Student: A glutamate on one helix of this HPF/RaiA family ribosome-associated protein from Alteromonas faces arginines on the starting nanobody. What surrounds it?

The target sequence is MHIKINSRDFSVTPALGKFIDEKMKFALSRYSQRIRVAELTLKDINGPRGGIDKQCTIKMKLNQFKTLVVEDTSEDAYESITACCQRAKRRIERHFNRARSQSRRPSHAQI

The starting nanobody is DVQLQASGGGSVQAGGSLRLSCVASQNISTFTFMGWYRQVPGSQRERVALIIDNMRLYAGSVEGRFTISRDNAKNSIYLQMNNLKPEDSAVYYCRATSDTRYWGQGTQVTVSS

A model of the two together, with the target as the first chain:
């Protein structure tokens, strides 16, 4: 899994970049072999200081031409990143748990 | 419905200490993001200290002086504020996030020279 961090109209400090890398790894490491690229994008959607304007988007590009996308917006970038990583974890768990359940037919039926 | 009740503010001389408490109406073990923010009139609310998973993060202006902690048994988070300065005077708010985001009521901290 390759982690990519983008920003638009928003400065990513070294401390914030390290936080993002750690949070994404903790959220997605269980599925790291199934995710080709995990891309986090930060955007300041209103431009003025303050308000609910720090948008975090995580795109998870899987090995099977599937992309999962989650998004969260908060006044604080640390909060939007945290919530967005939580949504990403839930989204990818749901995706692979649903697929795993559909493939859980016992192999004994094949004999 | 989650409610957050902040307390422990007051007036203190510079160099003094205060401990803020924030009590939640539900089990705080379900919160993924908790912290303290502060605001002076005419300014935006600023981040003071956060607990995110096992990480504790502090604003540079308070690092080494303030300590954030949690007590799951009491459904509480705390902010221990040592070596207080006049620039720490503000209304302090607690914040918690699970599936929904919650603010506590503010508690005033006033530090005199």
């Amino acid at each position: 899994m390759h982690i990519k961090i983008n920003s638009r109209d928003f400065s990513v400090t070294p401390a914030l970049g390290k936080f993002i890398d750690e949070k994404m790894k903790f959220a997605l490491s269980r599925y790291s072999q199934r995710i080709r690229v995990a891309e986090l994008t930060l955007k300041d959607i209103n431009g003025p200081r303050g308000g609910i304007d720090k948008q975090c988007t995580i795109k998870m590009k899987l090995n099977q031409f599937k992309t999962l996308v989650v998004e969260d917006t908060s006044e604080d970038a640390y909060e939007s990143i945290t919530a967005c990583c939580q949504r990403a974890k839930r989204r990818i768990e749901r995706h692979f748990n649903r697929a795993r359940s559909q493939s859980r037919r016992p192999s004994h039926a094949q004999i | 419905d989650v409610q957050l009740q902040a307390s422990g503010g007051g007036s203190v001389q510079a160099g003094g200490s205060l401990r803020l408490s924030c009590v939640a109406s539900q089990n705080i073990s379900t919160f993924t993001f908790m912290g303290w923010y502060r605001q002076v009139p005419g300014s935006q609310r600023e981040r003071v200290a956060l607990i995110i998973d096992n990480m504790r993060l502090y604003a540079g202006s308070v690092e080494g002086r303030f300590t954030i902690s949690r007590d799951n048994a009491k459904n509480s988070i705390y902010l221990q504020m040592n070596n207080l300065k006049p620039e720490d005077s503000a209304v302090y708010y607690c914040r918690a996030t699970s599936d929904t985001r919650y603010w506590g009521q503010g508690t005033q901290v006033t530090v005199s020279s």

Tutor: That is the target's Glu79, in plain sequential numbering, which we also use for the nanobody. Beside it are Tyr78 and Thr82, with Phe19 and Lys23 on another helix, Asp72 on a strand, and Glu75 and Asp76 in a loop. The binder's CDR3 offers Arg95 and Arg101 to Glu79, while its CDR2 covers Phe19 and Tyr78. All structures and outcomes here come from a model, and none from an experiment.

Student: What does F33Y do in CDR1?

Tutor: It leaves predicted binding about the same. Like the phenylalanine, Tyr33 rests against the target's Tyr78, Glu79 and Thr82, and its hydroxyl adds a hydrogen bond to Asp76. That bond brings no clear benefit, so the starting design remains the parent sequence.

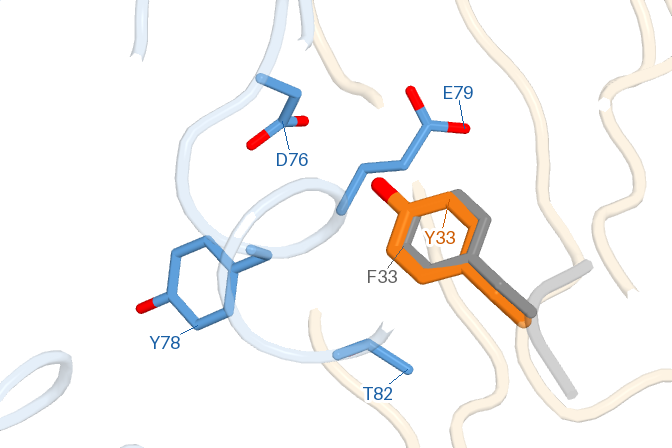
F33Y near Asp76, Tyr78, Glu79 and Thr82, with the old side chain gray, the new one orange and target residues blue. Only one of the repeated predictions is pictured each time, with dashes for its possible hydrogen bonds; some don't hold up in repeat predictions, and the text doesn't count them.

Student: And T32L+F33Y+T100R?

Tutor: This variant is predicted to boost binding and becomes the parent sequence. Thr32 touched the target's Gln86, and the larger Leu32 also reaches Ala83. Tyr33 lies on Glu79 and Thr82, while the binder's framework Tyr37 shifts from Asp76 to Glu75 and Glu79. Position 100 has no lasting contact before or after, though arginine could complement the acidic site from a distance. Since F33Y alone was neutral, the other replacements probably contribute, but we cannot separate them.

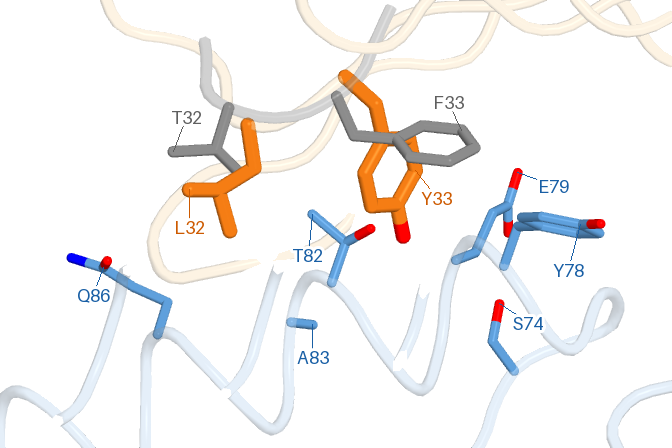
F33Y and T32L beside the target's Glu79, Thr82, Ala83 and Gln86.

Student: How does L50D+I52T+D99S fare?

Tutor: The calculation strongly disfavors it and finds no reliable complex. In the parent sequence, CDR2's Leu50 touches the target's Glu79, Ile52 sits on Phe19 and Tyr78, and CDR3's Asp99 only grazes Arg90. Aspartate near Glu79 would invite repulsion, and threonine offers the rings less nonpolar surface. Either could be responsible.

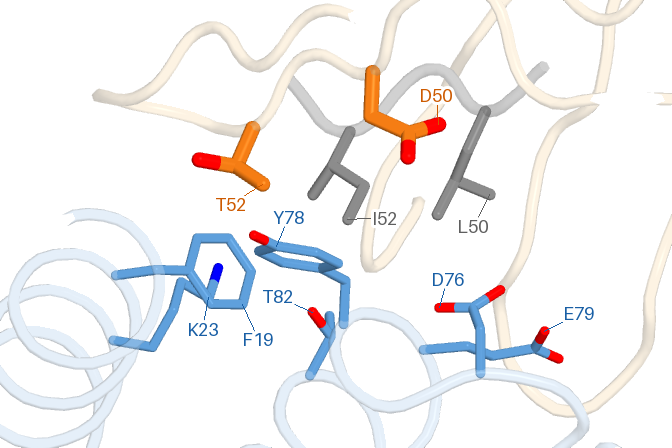
I52T and L50D with the target's Phe19, Asp76, Tyr78 and Glu79.

Student: What about R95Q in CDR3?

Tutor: This single replacement is predicted to diminish binding sharply. Arg95 forms salt bridges with the target's Glu75 and Glu79 and a hydrogen bond to Ser74. With glutamine, the model cannot place the binder with confidence. Glutamine can donate hydrogen bonds but is shorter and neutral, which suggests that this acidic spot needs arginine's charge, its reach, or both.

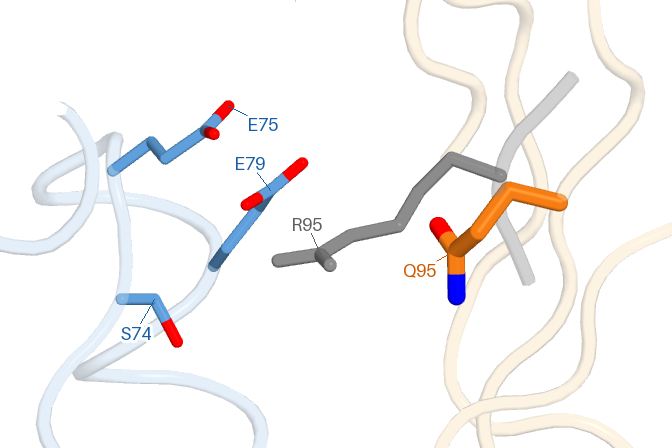
R95Q by the target's Ser74, Glu75 and Glu79.

Student: What comes of L32N+Y33S+I52E?

Tutor: It is heavily disfavored by the calculation, and no trustworthy arrangement emerges. The binder's Leu32 covered the target's Ala83 and Gln86, Tyr33 covered Glu79 and Thr82, and Ile52 covered Phe19 and Tyr78. Each becomes smaller or more polar, so lost packing is a plausible cause. Glutamate would also be costly to shield from water against aromatic rings.

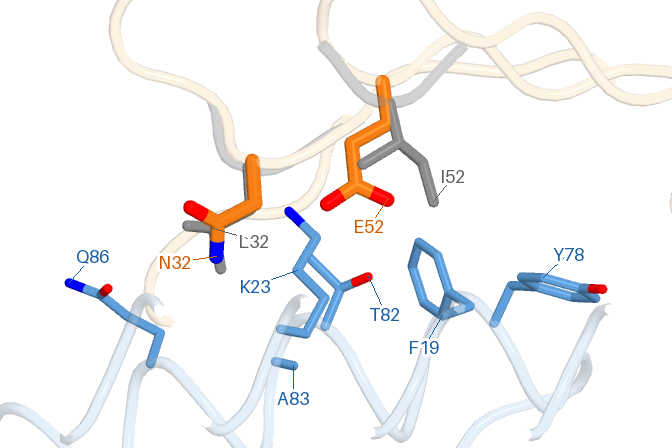
I52E and L32N laid onto the earlier design's pose, near the target's Phe19, Tyr78, Ala83 and Gln86.

Student: And S29F+L32T+Y33I+R100T?

Tutor: That is predicted to diminish binding. The binder's Thr32 hydrogen-bonds to the target's Gln86 but gives up leucine's contact with Ala83. Ile33 still meets Glu79 and Thr82, while the binder's Tyr37 and Leu50 lose their packing on Glu79. Positions 29 and 100 stay clear of the target. Looser packing may be the cost, but no one replacement can be blamed.

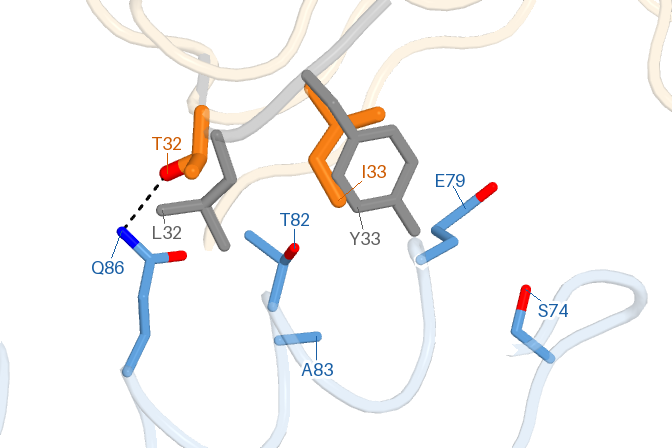
Y33I and L32T facing the target's Glu79, Thr82, Ala83 and Gln86.

Student: Where does Y33H+L50H+R101N land?

Tutor: Far below the parent sequence in predicted binding, with no dependable model of the complex. The binder's Tyr33 and Leu50 both lay against the target's Glu79. Arg101 paired with Asp72 and hydrogen-bonded to the Thr73 backbone, despite the target's like-charged Arg87 nearby. Asparagine cannot form that salt bridge, and the histidines, mostly neutral, may pack less well.

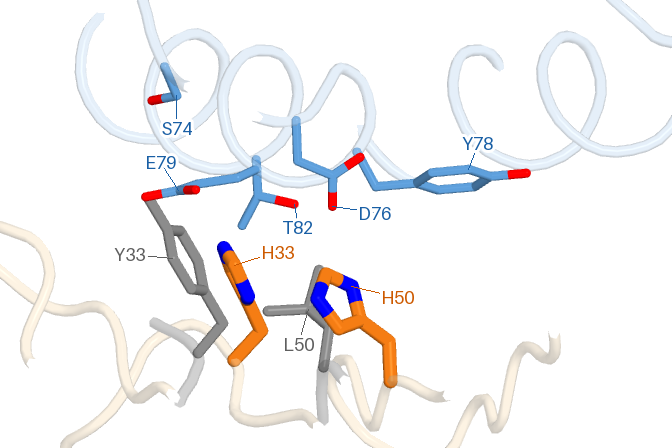
Y33H and L50H around the target's Asp76, Tyr78, Glu79 and Thr82.

Student: How about Y33G+I52V+R95K+R101Y?

Tutor: The calculation disfavors this one by a wide margin and leaves its placement uncertain. Glycine removes the ring that lay on the target's Glu79 and Thr82, valine offers less to Phe19 and Tyr78, and tyrosine cannot form a salt bridge with Asp72. Lys95 keeps the charge but lacks arginine's broad hydrogen-bonding group. Amid so many changes, we cannot tell whether lysine alone would serve.

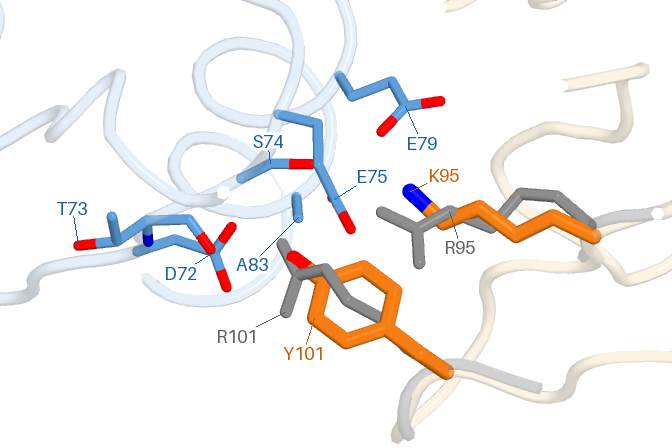
R101Y and R95K laid onto the earlier design's pose, near the target's Asp72, Glu75 and Glu79.

Student: What happens with N54S+M55F+L57P+S98V?

Tutor: It is favored by the calculation and takes over as the parent sequence. In CDR2, Met55 touched the target's Phe19 and Tyr78, whereas Phe55 lies on Phe19 and Glu22. Pro57 keeps leucine's contact with Tyr78, and positions 54 and 98 have no steady partner either way. The binder's Tyr33 also gains a hydrogen bond to Glu79, and Ile52 reaches Thr82. Proline may stiffen the loop, but this variant cannot assign credit.

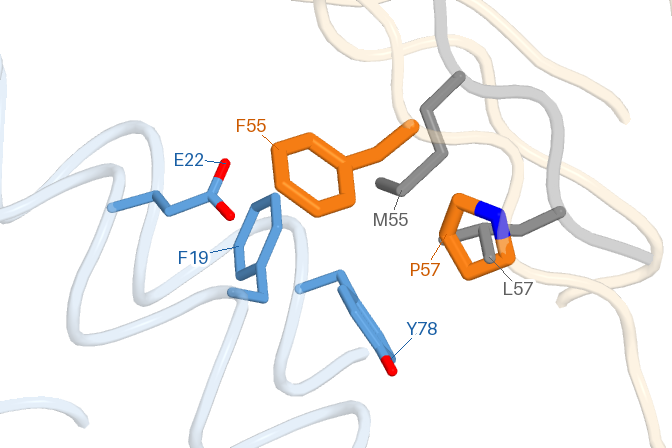
M55F and L57P next to the target's Phe19, Glu22 and Tyr78.

Student: And F55M+R56I+P57L?

Tutor: Predicted binding is diminished. The binder's Met55 returns from the target's Glu22 to Tyr78 while keeping Phe19, Leu57 stays on Tyr78, and position 56 remains out of contact. The target's Glu79 loses its hydrogen bond from Tyr33 and its salt bridge with Arg101. This suggests that CDR2 influences how the other loops settle.

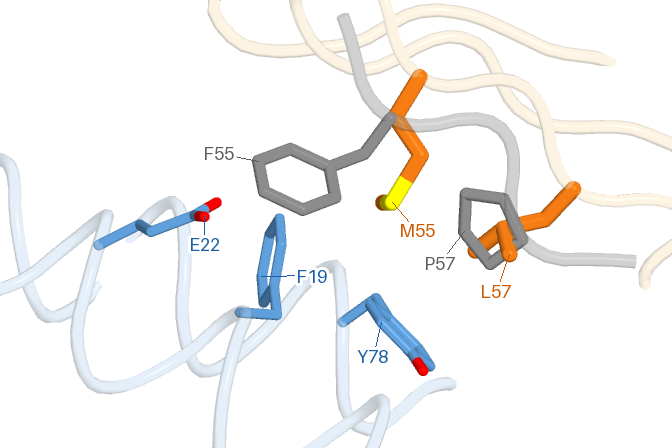
F55M and P57L with the target's Phe19, Glu22 and Tyr78.

Student: What does R101G do in CDR3?

Tutor: It is disfavored by the calculation. Arg101 bridged the target's Asp72 and Glu79, and glycine makes no lasting contact. The binder's Arg95 also loses its salt bridge to Glu75. Arg101 therefore seems to supply useful charge and help seat its neighbors, though glycine's flexibility could add to the loss.

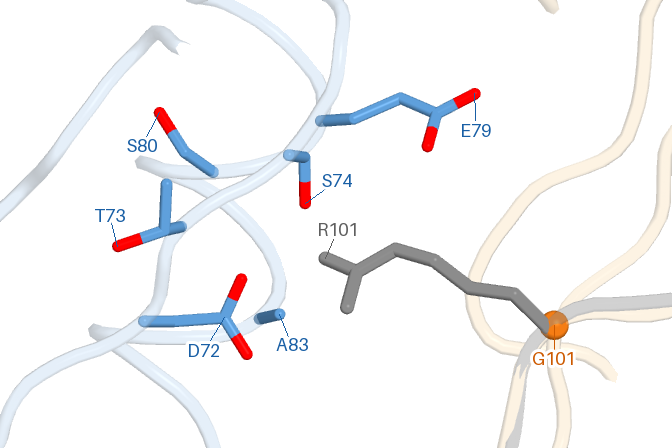
R101G near the target's Asp72, Thr73 and Glu79.

Student: And I52K+P57T+R95N?

Tutor: The variant is predicted to diminish binding greatly, and the model settles on no credible complex. Lysine brings a charge where the binder's Ile52 nestled among the target's Phe19, Tyr78 and Thr82. Threonine replaces the proline ring on Tyr78, and asparagine forfeits Arg95's salt bridges to Glu75 and Glu79. Judging from R95Q, that last change might suffice.

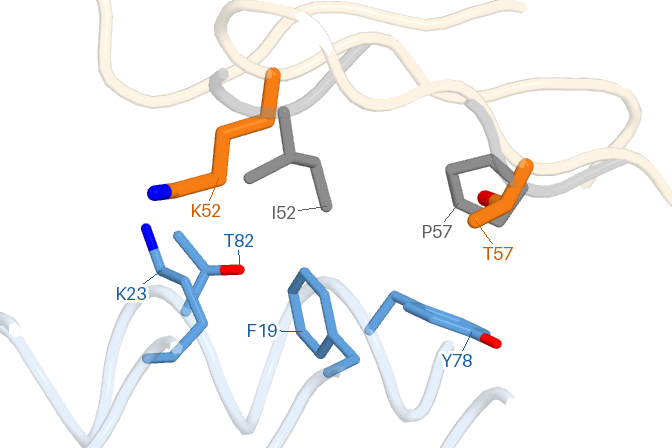
I52K and P57T laid onto the earlier design's pose, by the target's Phe19, Tyr78 and Thr82.

Student: What is the effect of F55Y?

Tutor: The calculation is essentially indifferent, so the parent sequence stays. The binder's Tyr55 keeps its ring on the target's Phe19 and trades packing on Glu22 for a hydrogen bond to it. That bond may gain little because both partners must give up water to form it.

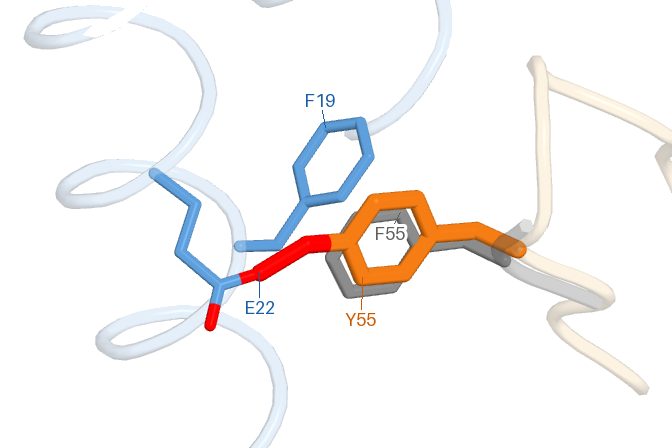
F55Y against the target's Phe19 and Glu22.

Student: And P57L by itself?

Tutor: That replacement is predicted to diminish binding. Both residues touch the target's Tyr78, but with leucine the binder's Phe55 slips from Glu22 toward Tyr78, and Tyr33 loses its hydrogen bond to Glu79. Proline itself is thus preferred to leucine, perhaps because its compact, rigid ring holds CDR2 in a suitable shape.

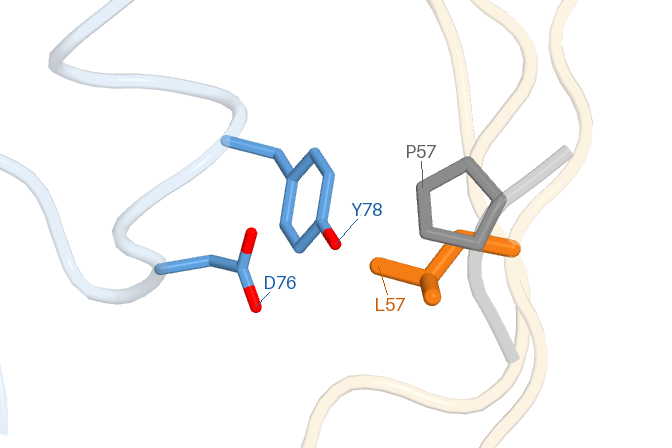
P57L beside the target's Asp76 and Tyr78.

Student: What about T97A in CDR3?

Tutor: The calculation favors it, making it the new parent sequence. The binder's Thr97 hydrogen-bonded to the target's Glu79 in the starting design, but by now it has no steady contact, and neither does alanine. The contacts do not explain the gain.

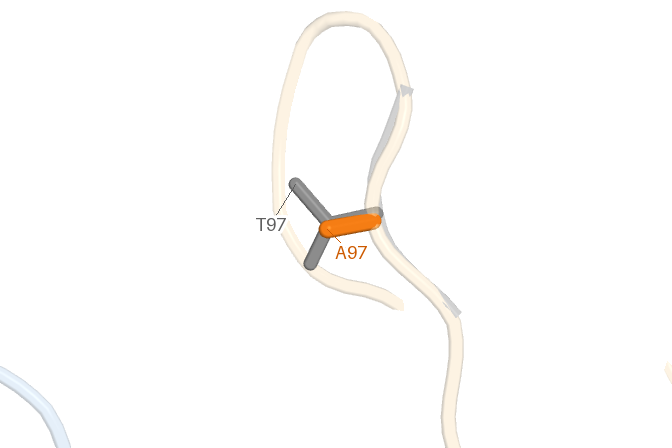
T97A, with no target residue close enough to be drawn.

Student: How does F55T compare?

Tutor: Predicted binding hardly moves, and Phe55 is kept. The binder's Thr55 still touches the target's Phe19 but lets go of Glu22, while Arg95 regains a hydrogen bond to Ser74. Apparently this position does not need an aromatic ring.

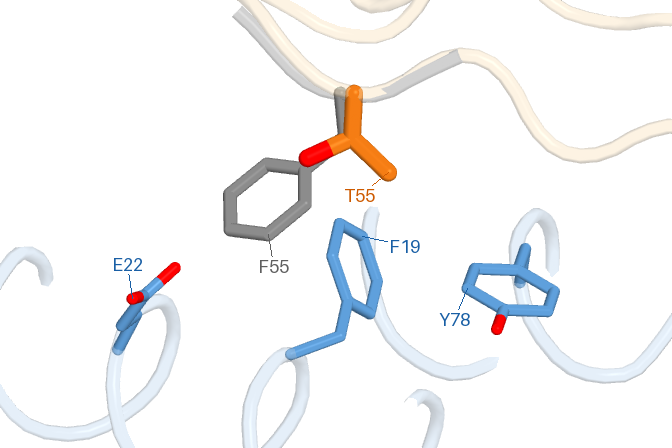
F55T near the target's Phe19, Glu22 and Tyr78.

Student: And L50N+I52E+R101E?

Tutor: A large drop in binding is predicted, with no convincing placement of the binder. Its Leu50 only brushed the target's Asp76, Tyr78 and Glu79, but Ile52 packed against Phe19, Tyr78 and Thr82, a poor setting for glutamate. Glu101 reverses the charge that paired with Asp72 and Glu79, probably turning attraction into repulsion.

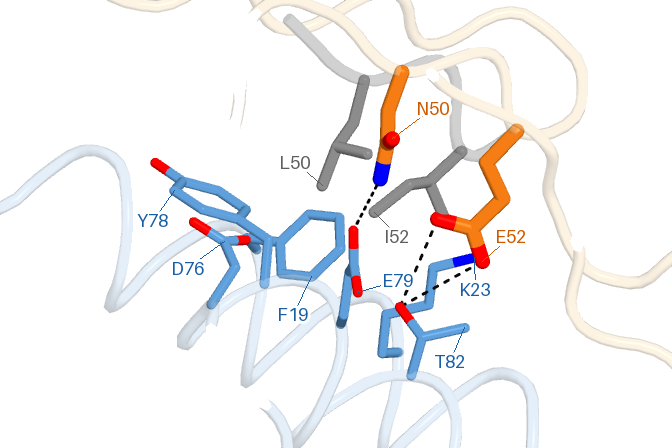
I52E and L50N among the target's Phe19, Tyr78, Glu79 and Thr82.

Student: What does Y33F+F55L+R56K+V98T give?

Tutor: A variant the calculation disfavors. The binder's Phe33 still packs on the target's Glu79 and Thr82 but has no hydroxyl to bond to Glu79. Leu55 keeps Phe19 and loses Glu22, Ile52 loses Tyr78, and positions 56 and 98 remain out of contact. The missing hydroxyl may matter, although F33Y was neutral in the starting design and nothing isolates it here.

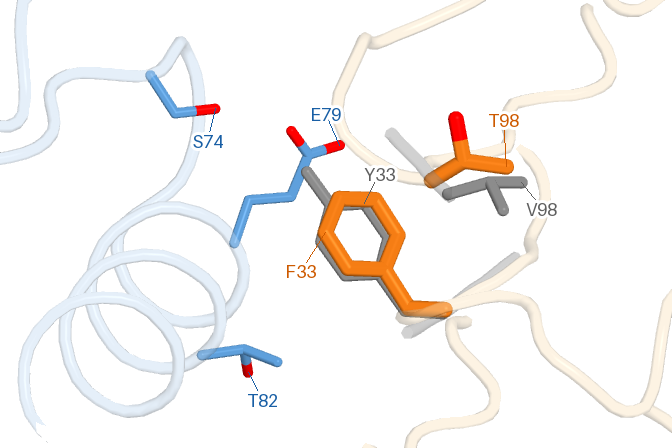
Y33F and V98T with the target's Ser74, Glu79 and Thr82.

Student: And L50A in CDR2?

Tutor: It is predicted to diminish binding. Leucine only skimmed the target's Asp76, Tyr78 and Glu79, and alanine has no steady contact. Yet the binder's Tyr33 switches its hydrogen bond from Glu79 to Asp76 and leaves Thr82, and Tyr37 leaves Glu75. Leucine's bulk may serve mainly to brace those tyrosines.

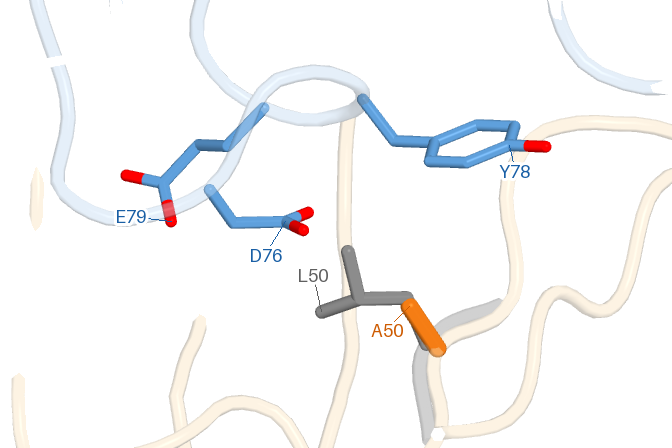
L50A by the target's Asp76, Tyr78 and Glu79.

Student: Which design comes out best overall?

Tutor: The one carrying T32L+F33Y+N54S+M55F+L57P+T97A+S98V+T100R. It is strongly favored over the start, and its interface is modelled with confidence.

Its sequence is DVQLQASGGGSVQAGGSLRLSCVASQNISTFLYMGWYRQVPGSQRERVALIIDSFRPYAGSVEGRFTISRDNAKNSIYLQMNNLKPEDSAVYYCRAAVDRRYWGQGTQVTVSS

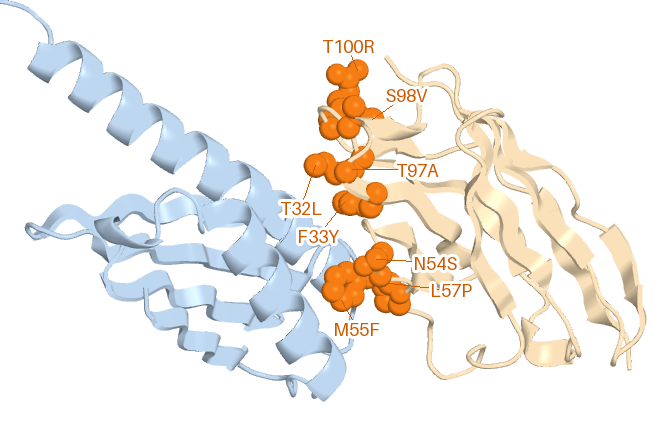
The final complex, with the target pale blue, the binder pale orange and side chains that differ from the start as orange spheres.

Student: So what does this target want from a binder?

Tutor: The predictions favor positive charge facing the target's Asp72, Glu75 and Glu79, supplied by Arg95 above all and also by Arg101. Around Glu79 they favor packing and hydrogen bonds from the binder's Tyr33 and Tyr37, with the bulk of Leu50 behind them. Over the target's Phe19 and Tyr78, the favored designs carry nonpolar Ile52 and compact Pro57, although position 52 was never changed alone. They also keep Leu32 on the target's Gln86, and salt bridges from the binder's Arg47 to Asp76 and its Asp53 to Lys23, the last two untested by replacement.

The binder's position 55 accepts phenylalanine, tyrosine or threonine, and alanine is preferred to threonine at 97. The predictions argue against removing either CDR3 arginine at 95 or 101, shrinking Leu50, putting leucine at 57, and, less certainly, placing charge at 52 or acids opposite the acidic patch.